Editing a minibinder against a Chryseobacterium DUF4268 protein

A loop tryptophan marked this site on a DUF4268 domain-containing protein from Chryseobacterium, alongside a strand tyrosine and a mix of nonpolar and charged side chains. Every structure here was computed, and every binding outcome was inferred from those models, with nothing measured.

Target sequence: MSYKFKKISYSAPNIEPLWQYGVEVSDKTISALEHIESWSWTSEEVQNMLDEINSITNKDFEYSVEVGHLLIVADKEETHLFNLLNREQKKADIIWSTEKFVQFLKDFKDFLQKNGR

Starting binder: SNALVNLFRSVRKELSPAQAIFFLAVKAVKEIERKDDAKEELEEVAEEMAEYVKEHREEVKDVKEDALELGDELPEDKRELYEEFIDKVFDN

The two are predicted to dock like this:
Amino acid sequence: MSYKFKKISYSAPNIEPLWQYGVEVSDKTISALEHIESWSWTSEEVQNMLDEINSITNKDFEYSVEVGHLLIVADKEETHLFNLLNREQKKADIIWSTEKFVQFLKDFKDFLQKNGR
Amino acid sequence: SNALVNLFRSVRKELSPAQAIFFLAVKAVKEIERKDDAKEELEEVAEEMAEYVKEHREEVKDVKEDALELGDELPEDKRELYEEFIDKVFDN
């Protein structure tokens, strides 16, 4: 696999540690995945996304990852990920089959669950 | 919409006041590093954070020092923007 899930810790002398969960990539062509670091992502949120993608019939599924500036646009066959910080680029940064993206989400959900999220 | 404002409103439901303020400071540094035009976004979220700081003064009183250190590695112009943001959040 060209990516791994990672646990990111934030701590300082005057606050209790807190954690965020994200993606580390080794392949630059999929570096847009590193924008998946939203605090609000829980295994329940990922399951909701999986349910929405599974129910696609006539319209695209769209999801914006806040703060990470990632737009995910999926239909039944293809999923396009856009790095919105790349404002001059109109092409998707990542084009996966939707089956591959669904498997990515299932693996991320499992990772979140193993970490109590 | 302002992504930092939305994030702040979300995290303060689950995090302690100190954690919420610090976490938003971390994300503000990332926005400053990623964007050339973050100032308006920062000013909007700073207003909400400042009101929250007023409501939780004892819980967050020492967090300003921790937050300021997050900017230490920024280039000077970006560090000044970040320090202005932090001053607004804690300057009541």
């Amino acid at each position: 696999m060209s990516y791994k899930f990672k646990k990111i810790s934030y701590s300082a002398p005057n606050i209790e540690p807190l954690w965020q969960y994200g993606v580390e990539v080794s392949d630059k062509t999929i570096s847009a995945l590193e924008h998946i670091e939203s605090w609000s992502w829980t295994s329940e949120e990922v399951q909701n996304m999986l349910d929405e993608i599974n129910s696609i019939t006539n319209k695209d599924f769209e999801y914006s990852v806040e703060v990470g500036h990632l737009l995910i646009v999926a239909d039944k066959e293809e999923t396009h990920l856009f790095n919105l910080l790349n404002r001059e680029q109109k092409k998707a940064d990542i084009i996966w089959s939707t089956e591959k993206f669904v498997q990515f989400l299932k693996d991320f959900k499992d990772f979140l669950q193993k970490n109590g999220r | 919409s302002n992504a930092l404002v939305n994030l702040f409103r979300s995290v303060r439901k689950e995090l302690s006041p100190a954690q919420a303020i610090f976490f938003l400071a971390v994300k503000a540094v990332k926005e400053i590093e990623r964007k050339d035009d973050a100032k308006e976004e920062l000013e909007e979220v700073a207003e909400e954070m400042a009101e929250y700081v007023k409501e939780h003064r004892e819980e967050v009183k020492d967090v300003k020092e921790d937050a300021l250190e997050l900017g230490d590695e920024l280039p000077e112009d970006k560090r000044e923007l970040y320090e202005e943001f932090i001053d607004k959040v804690f300057d009541n």

The 92-residue binder met the target mainly through helix 2, with helix 1 near target W39 and V67 and helix 3 near target A12 and N14. Each mutant was built on the best design so far, the incumbent, and compared with it.

1. E14Q+F23Q+K27F+D62Q changed all three helices. Binder E14 had hydrogen-bonded to target W39, F23 had rested on target Y10, L18, Q20 and W39, K27 had bonded to target Y10, Q20 and E37, and D62 had met target N14. Predicted binding strength persisted, and the incumbent stayed. Binder Q23 hydrogen-bonded to target Q20 and still touched L18 and W39, while binder F27 and V63 found target V67 and I15, respectively. New contacts may have offset lost ones.

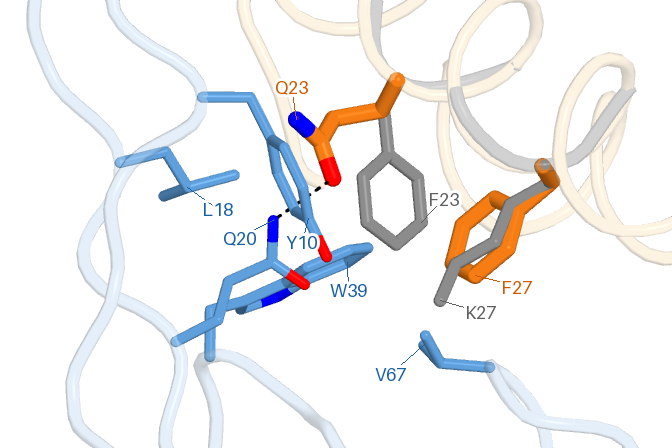
F23Q+K27F near target Y10, L18, Q20, W39 and V67, with the old binder overlaid on the new pose, old side chains gray, new ones orange and target residues blue. Throughout, dashed lines are the polar contacts of just the one model drawn; the text goes by what most predictions agree on, which may be fewer bonds.

2. A3I+L4F enlarged two helix 1 residues that had touched target V67. The computed binding call was no change, so neither was kept. Binder I3 reached target H69, L84 and L85, and binder F4 met L85, but binder L7 left target V67. The added bulk seemed to relocate contact without strengthening it.

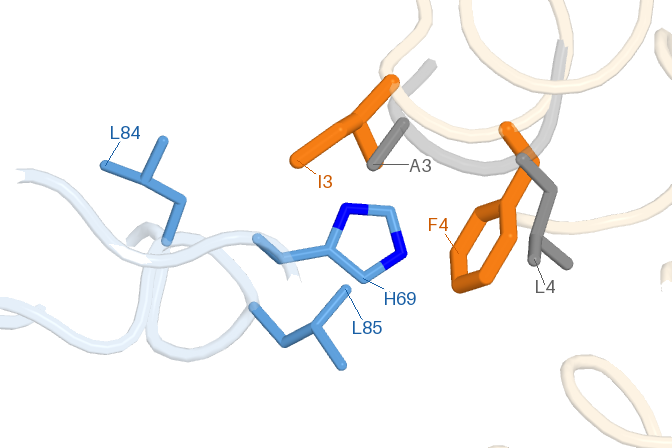
A3I+L4F near target H69, L84 and L85, with the old binder overlaid on the new pose.

3. V26A trimmed a helix 2 residue lying against target Y10. The modelled complex was likely tighter than the incumbent's, and V26A was carried forward. The alanine still touched the tyrosine, and binder F22 now reached it too. A smaller side chain probably let the target's ring settle closer to the helix, and alanine also suits helices better than valine does.

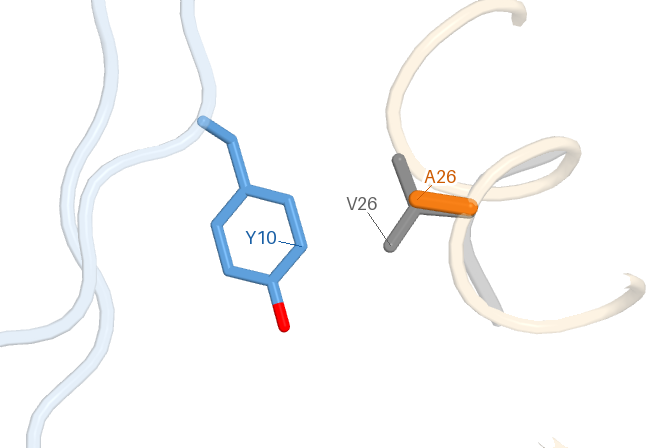
V26A beside target Y10.

4. F23K put a positive charge on helix 2 where the phenylalanine had spanned target Y10, L18, Q20 and W39. It appeared to impair predicted binding severely and was dropped. The mutant could not be placed reliably on the target. Since neutral glutamine had been tolerated here amid other edits, burying a charge in this largely nonpolar patch was the likely problem.

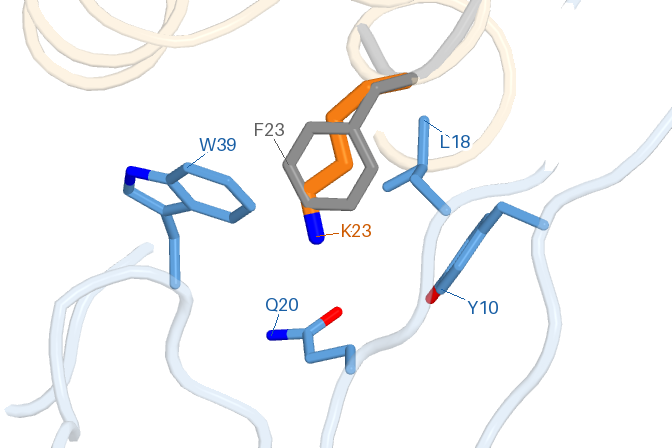
F23K overlaid on the earlier design's pose, among target Y10, L18, Q20 and W39.

5. F22V+K27M altered two helix 2 residues. Binder F22 had covered target Y10, S11, A12 and I15, while K27 had hydrogen-bonded to target Y10 and Q20 and paired with E37. The call was that predicted binding went down, and the incumbent stood. No dependable pose emerged. Valine was probably too short to replace the ring, although the lysine's lost bonds may also have counted.

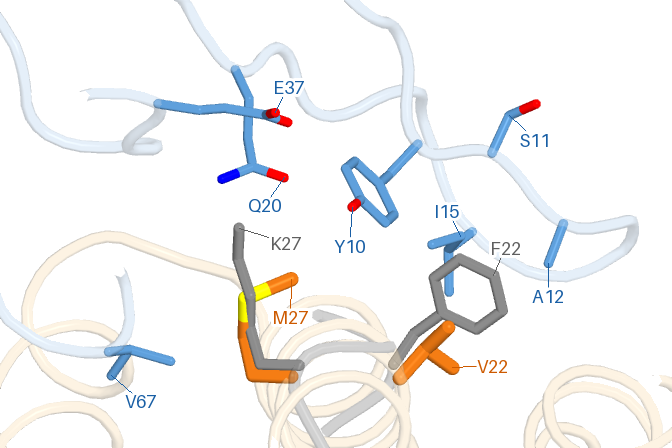
F22V+K27M with target Y10, S11, A12, I15, Q20, E37 and V67.

6. A18Y+A26V enlarged the helix 2 alanines that had touched target I15 and Y10, respectively. Against the incumbent, the pair likely lost heavily on predicted binding and was discarded. Its placement was uncertain. Restoring valine presumably surrendered the earlier gain, and tyrosine may have crowded target I15, but the two effects were not separated.

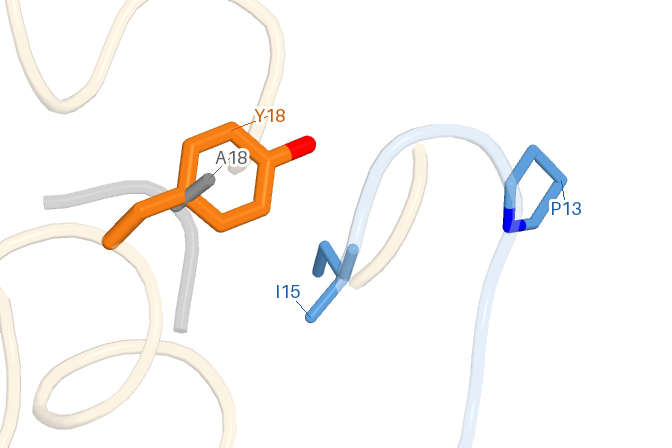
A18Y near target P13 and I15.

7. L4V+V11N+R34Q+D66A spanned the interface. Binder L4 had grazed target V67, V11 had lain against target W39, R34 against target L85, and D66 had touched target A12 and hydrogen-bonded to N14. Predicted binding strength shrank sharply, and the incumbent remained. The model offered no trustworthy arrangement. A polar asparagine against the tryptophan was one plausible cause, though no edit could be singled out.

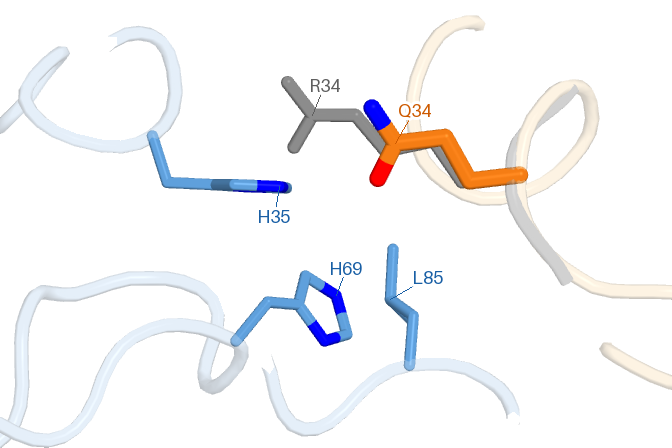
R34Q overlaid on the earlier design's pose, near target H35, H69 and L85.

8. R34S shortened the helix 2 arginine that had leaned on target L85. The predicted binding call was no change, and the edit was not adopted. Serine only brushed the leucine, while binder L15 took over contact with target L18 from binder Q19. The arginine's charge and length therefore seemed dispensable.

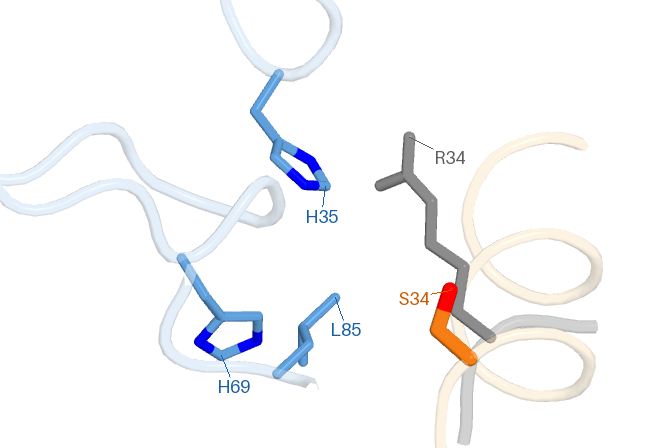
R34S near target H35, H69 and L85.

9. V11F placed an aromatic ring on helix 1, where valine had met target W39. The modelled complex was likely looser than the incumbent's, so valine stayed. Phenylalanine still touched the tryptophan, but binder K27 lost its hydrogen bond to target Y10, and binder D62 no longer packed against target N14. The larger side chain may have nudged the binder out of position.

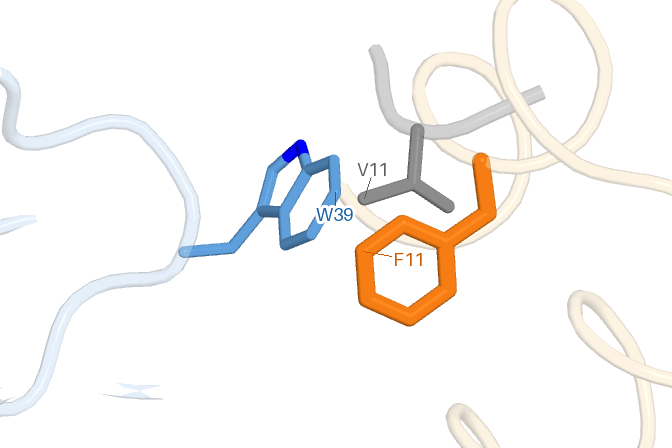
V11F beside target W39.

10. F22Y+E31A edited helix 2, where F22 had covered target Y10, S11, A12 and I15, and E31 had hydrogen-bonded to target H69. The pair appeared to impair predicted binding and was set aside. Binder Y22 retained the ring's contacts and added a hydrogen bond to the backbone of target S11, whereas binder A31 touched target L85 instead of H69. Losing the histidine bond was the likelier cost, though neither edit was tested alone.

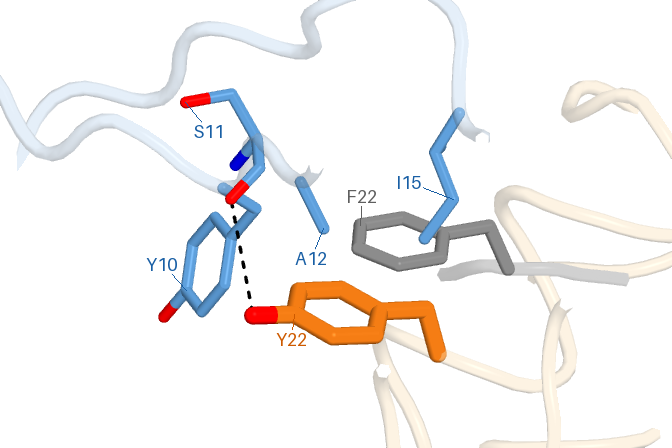
F22Y beside target Y10, S11, A12 and I15.

11. K30R exchanged one positive residue for another on helix 2, at a salt bridge with target E37. The call on predicted binding was flat, leaving the incumbent in place. Arginine formed the same bridge, and binder R34 gained a hydrogen bond to target H35. Either positive side chain apparently served the glutamate equally well.

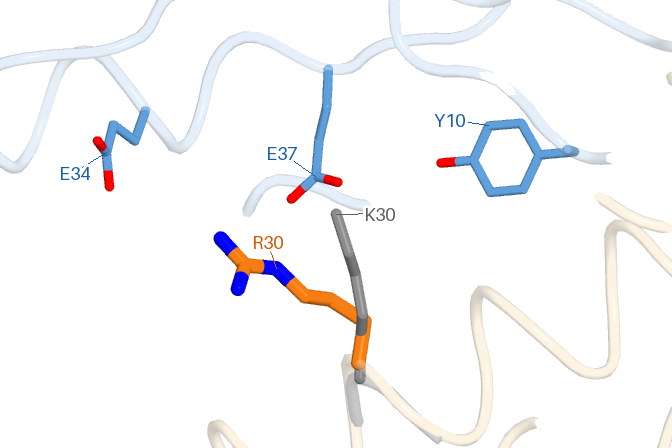
K30R near target Y10, E34 and E37.

12. L15V shortened a residue in the loop between helices 1 and 2 that had touched target W39. Against the incumbent, it likely won on predicted binding and was retained alongside V26A. Valine met both target L18 and W39, binder Q19 packed against target I15 and E16, and binder V63 reached target I15. Binder D66 lost its hydrogen bonds to target N14, so closer nonpolar packing seemed to outweigh them.

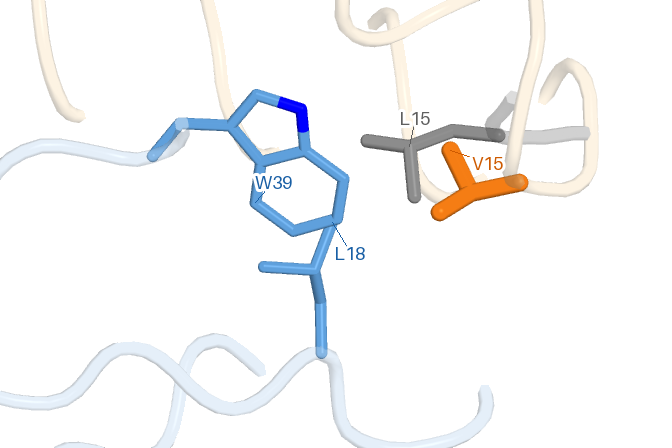
L15V with target L18 and W39.

13. V11L lengthened the helix 1 valine resting on target W39. Predicted binding strength shrank, and the edit was rejected. Leucine touched the same tryptophan and nothing else shifted, so the contacts did not explain the loss. Together with V11F, the result suggested little room for anything larger than valine.

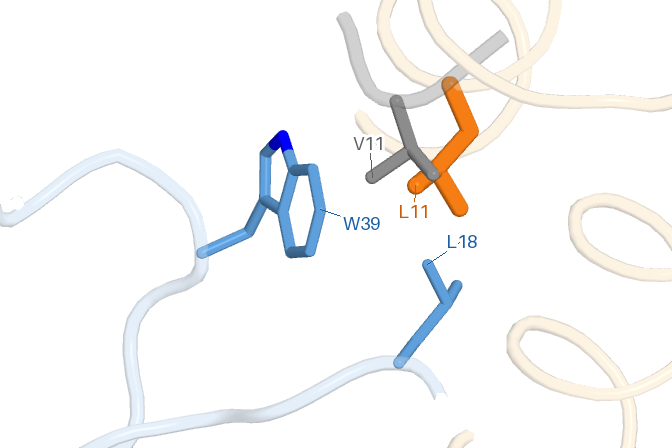
V11L near target L18 and W39.

14. R34L+D66N removed charges from helices 2 and 3, where binder R34 had touched target L85 and D66 had touched target A12. The computed binding call was a gain, and both edits joined the incumbent. Binder L34 lay against target L85, N66 kept A12 and hydrogen-bonded to the backbone of target P13, and binder S10 bonded to target W39. Leucine is a natural partner for leucine, and asparagine can donate a hydrogen bond to a backbone carbonyl where aspartate cannot. Either edit could have supplied the gain.

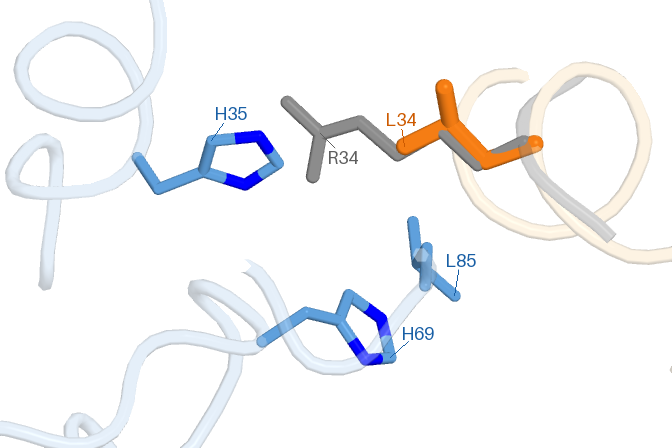
R34L near target H35, H69 and L85.

15. F22M+K27R replaced the helix 2 ring covering target Y10, S11, A12 and I15, and the lysine bonded to target Y10, Q20 and E37. The modelled complex was likely much looser than the incumbent's, and both were dropped. Binder M22 reached only target Y10. Binder R27 kept the salt bridge to target E37 and touched V67 but lost the hydrogen bonds. As with F22V+K27M, the missing ring was a likely cause, confounded by the lysine edit.

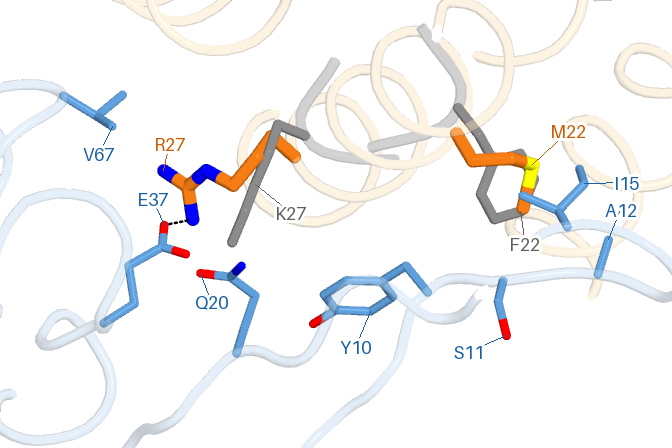
F22M+K27R with target Y10, S11, A12, I15, Q20, E37 and V67.

16. N6H+Q19M changed a helix 1 residue that had skimmed target E66 and a helix 2 glutamine hydrogen-bonded to the backbone of target E16 and P17. The pair appeared to impair predicted binding greatly and was not kept. Binder H6 found no steady partner, while M19 touched target I15, P17 and L18. Methionine cannot replace an amide's hydrogen bonds, so leaving that backbone unpartnered was the probable cost.

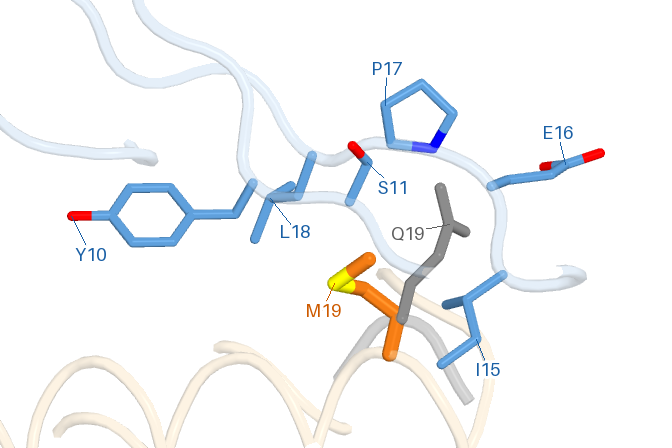
Q19M near target Y10, S11, I15, E16, P17 and L18.

17. N6T+S10N+E14D+F23V altered helices 1 and 2. Binder N6 had grazed target E66, S10 had hydrogen-bonded to target W39, E14 had touched W39 and paired with target R117, and F23 had rested on target Y10, L18 and Q20. The call on predicted binding was steeply down, and the incumbent held. No reliable pose was found. Valine may have lacked the reach of phenylalanine or glutamine, but the edits around the tryptophan could also have been responsible.

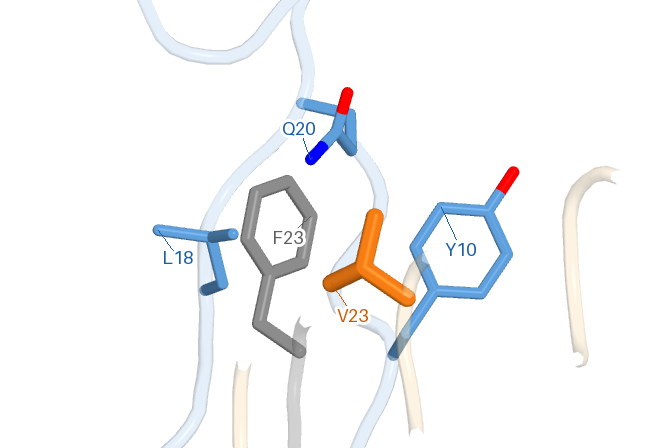
F23V near target Y10, L18 and Q20.

18. F22Y+V29A+K64R+E65G changed the helix 2 ring over target Y10, S11, A12 and I15, plus residues in helices 2 and 3 with no steady target contact. Against the incumbent, it likely won on predicted binding, and all four edits were kept. Binder Y22 again added a hydrogen bond to the backbone of target S11, this time with binder E31 intact, and the other edited residues stayed off the target. Binder D37 gained a salt bridge to target R87, while binder K27 lost its bond to target Q20. The tyrosine hydroxyl was a plausible contributor, but indirect effects of the other edits could not be excluded.

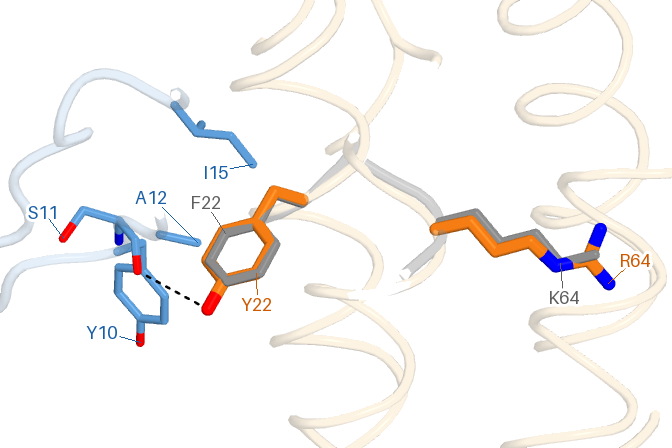
F22Y and K64R, with target Y10, S11, A12 and I15.

The best design carried L15V+F22Y+V26A+V29A+R34L+K64R+E65G+D66N. It had a confidently modelled interface and was predicted to bind far better than the starting binder.

Final binder: SNALVNLFRSVRKEVSPAQAIYFLAAKAAKEIELKDDAKEELEEVAEEMAEYVKEHREEVKDVRGNALELGDELPEDKRELYEEFIDKVFDN

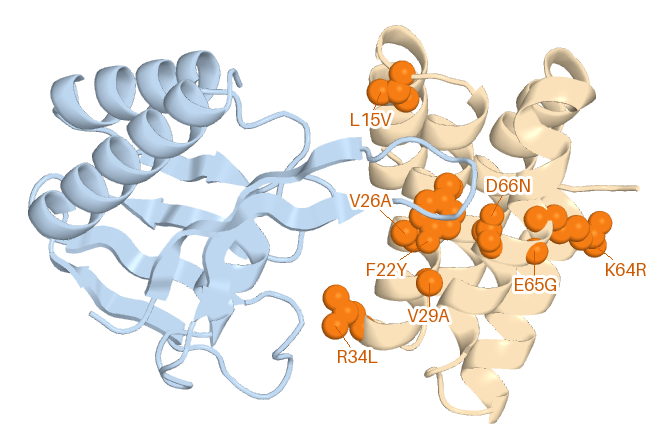
The final complex, with the target pale blue, the binder pale orange and side chains that differ from the start as orange spheres.

The predictions favored a binder whose helix 2 carried the interface. They favored an aromatic ring at binder position 22, possibly best as tyrosine, across target Y10, S11, A12 and I15, and phenylalanine at 23 over target Y10, L18, Q20 and W39. Around these rings, compact side chains fared best: alanine at 26 against target Y10, valine at 11 against W39, valine at 15 beside L18 and, less certainly, alanine at 18 against I15.

The favored polar residues were binder Q19 on the backbone of target E16 and P17, K27 at target Y10 and E37, and E31 at target H69, although each was only ever edited alongside others. Binder L34 against target L85 and N66 at the backbone of target P13 were favored as a pair. The clearest things to avoid, by these predictions, were a positive charge at binder position 23 and extra bulk at 11 or 26. Mutants that removed the ring at 22 or the amide at 19, or enlarged 18, also fared poorly.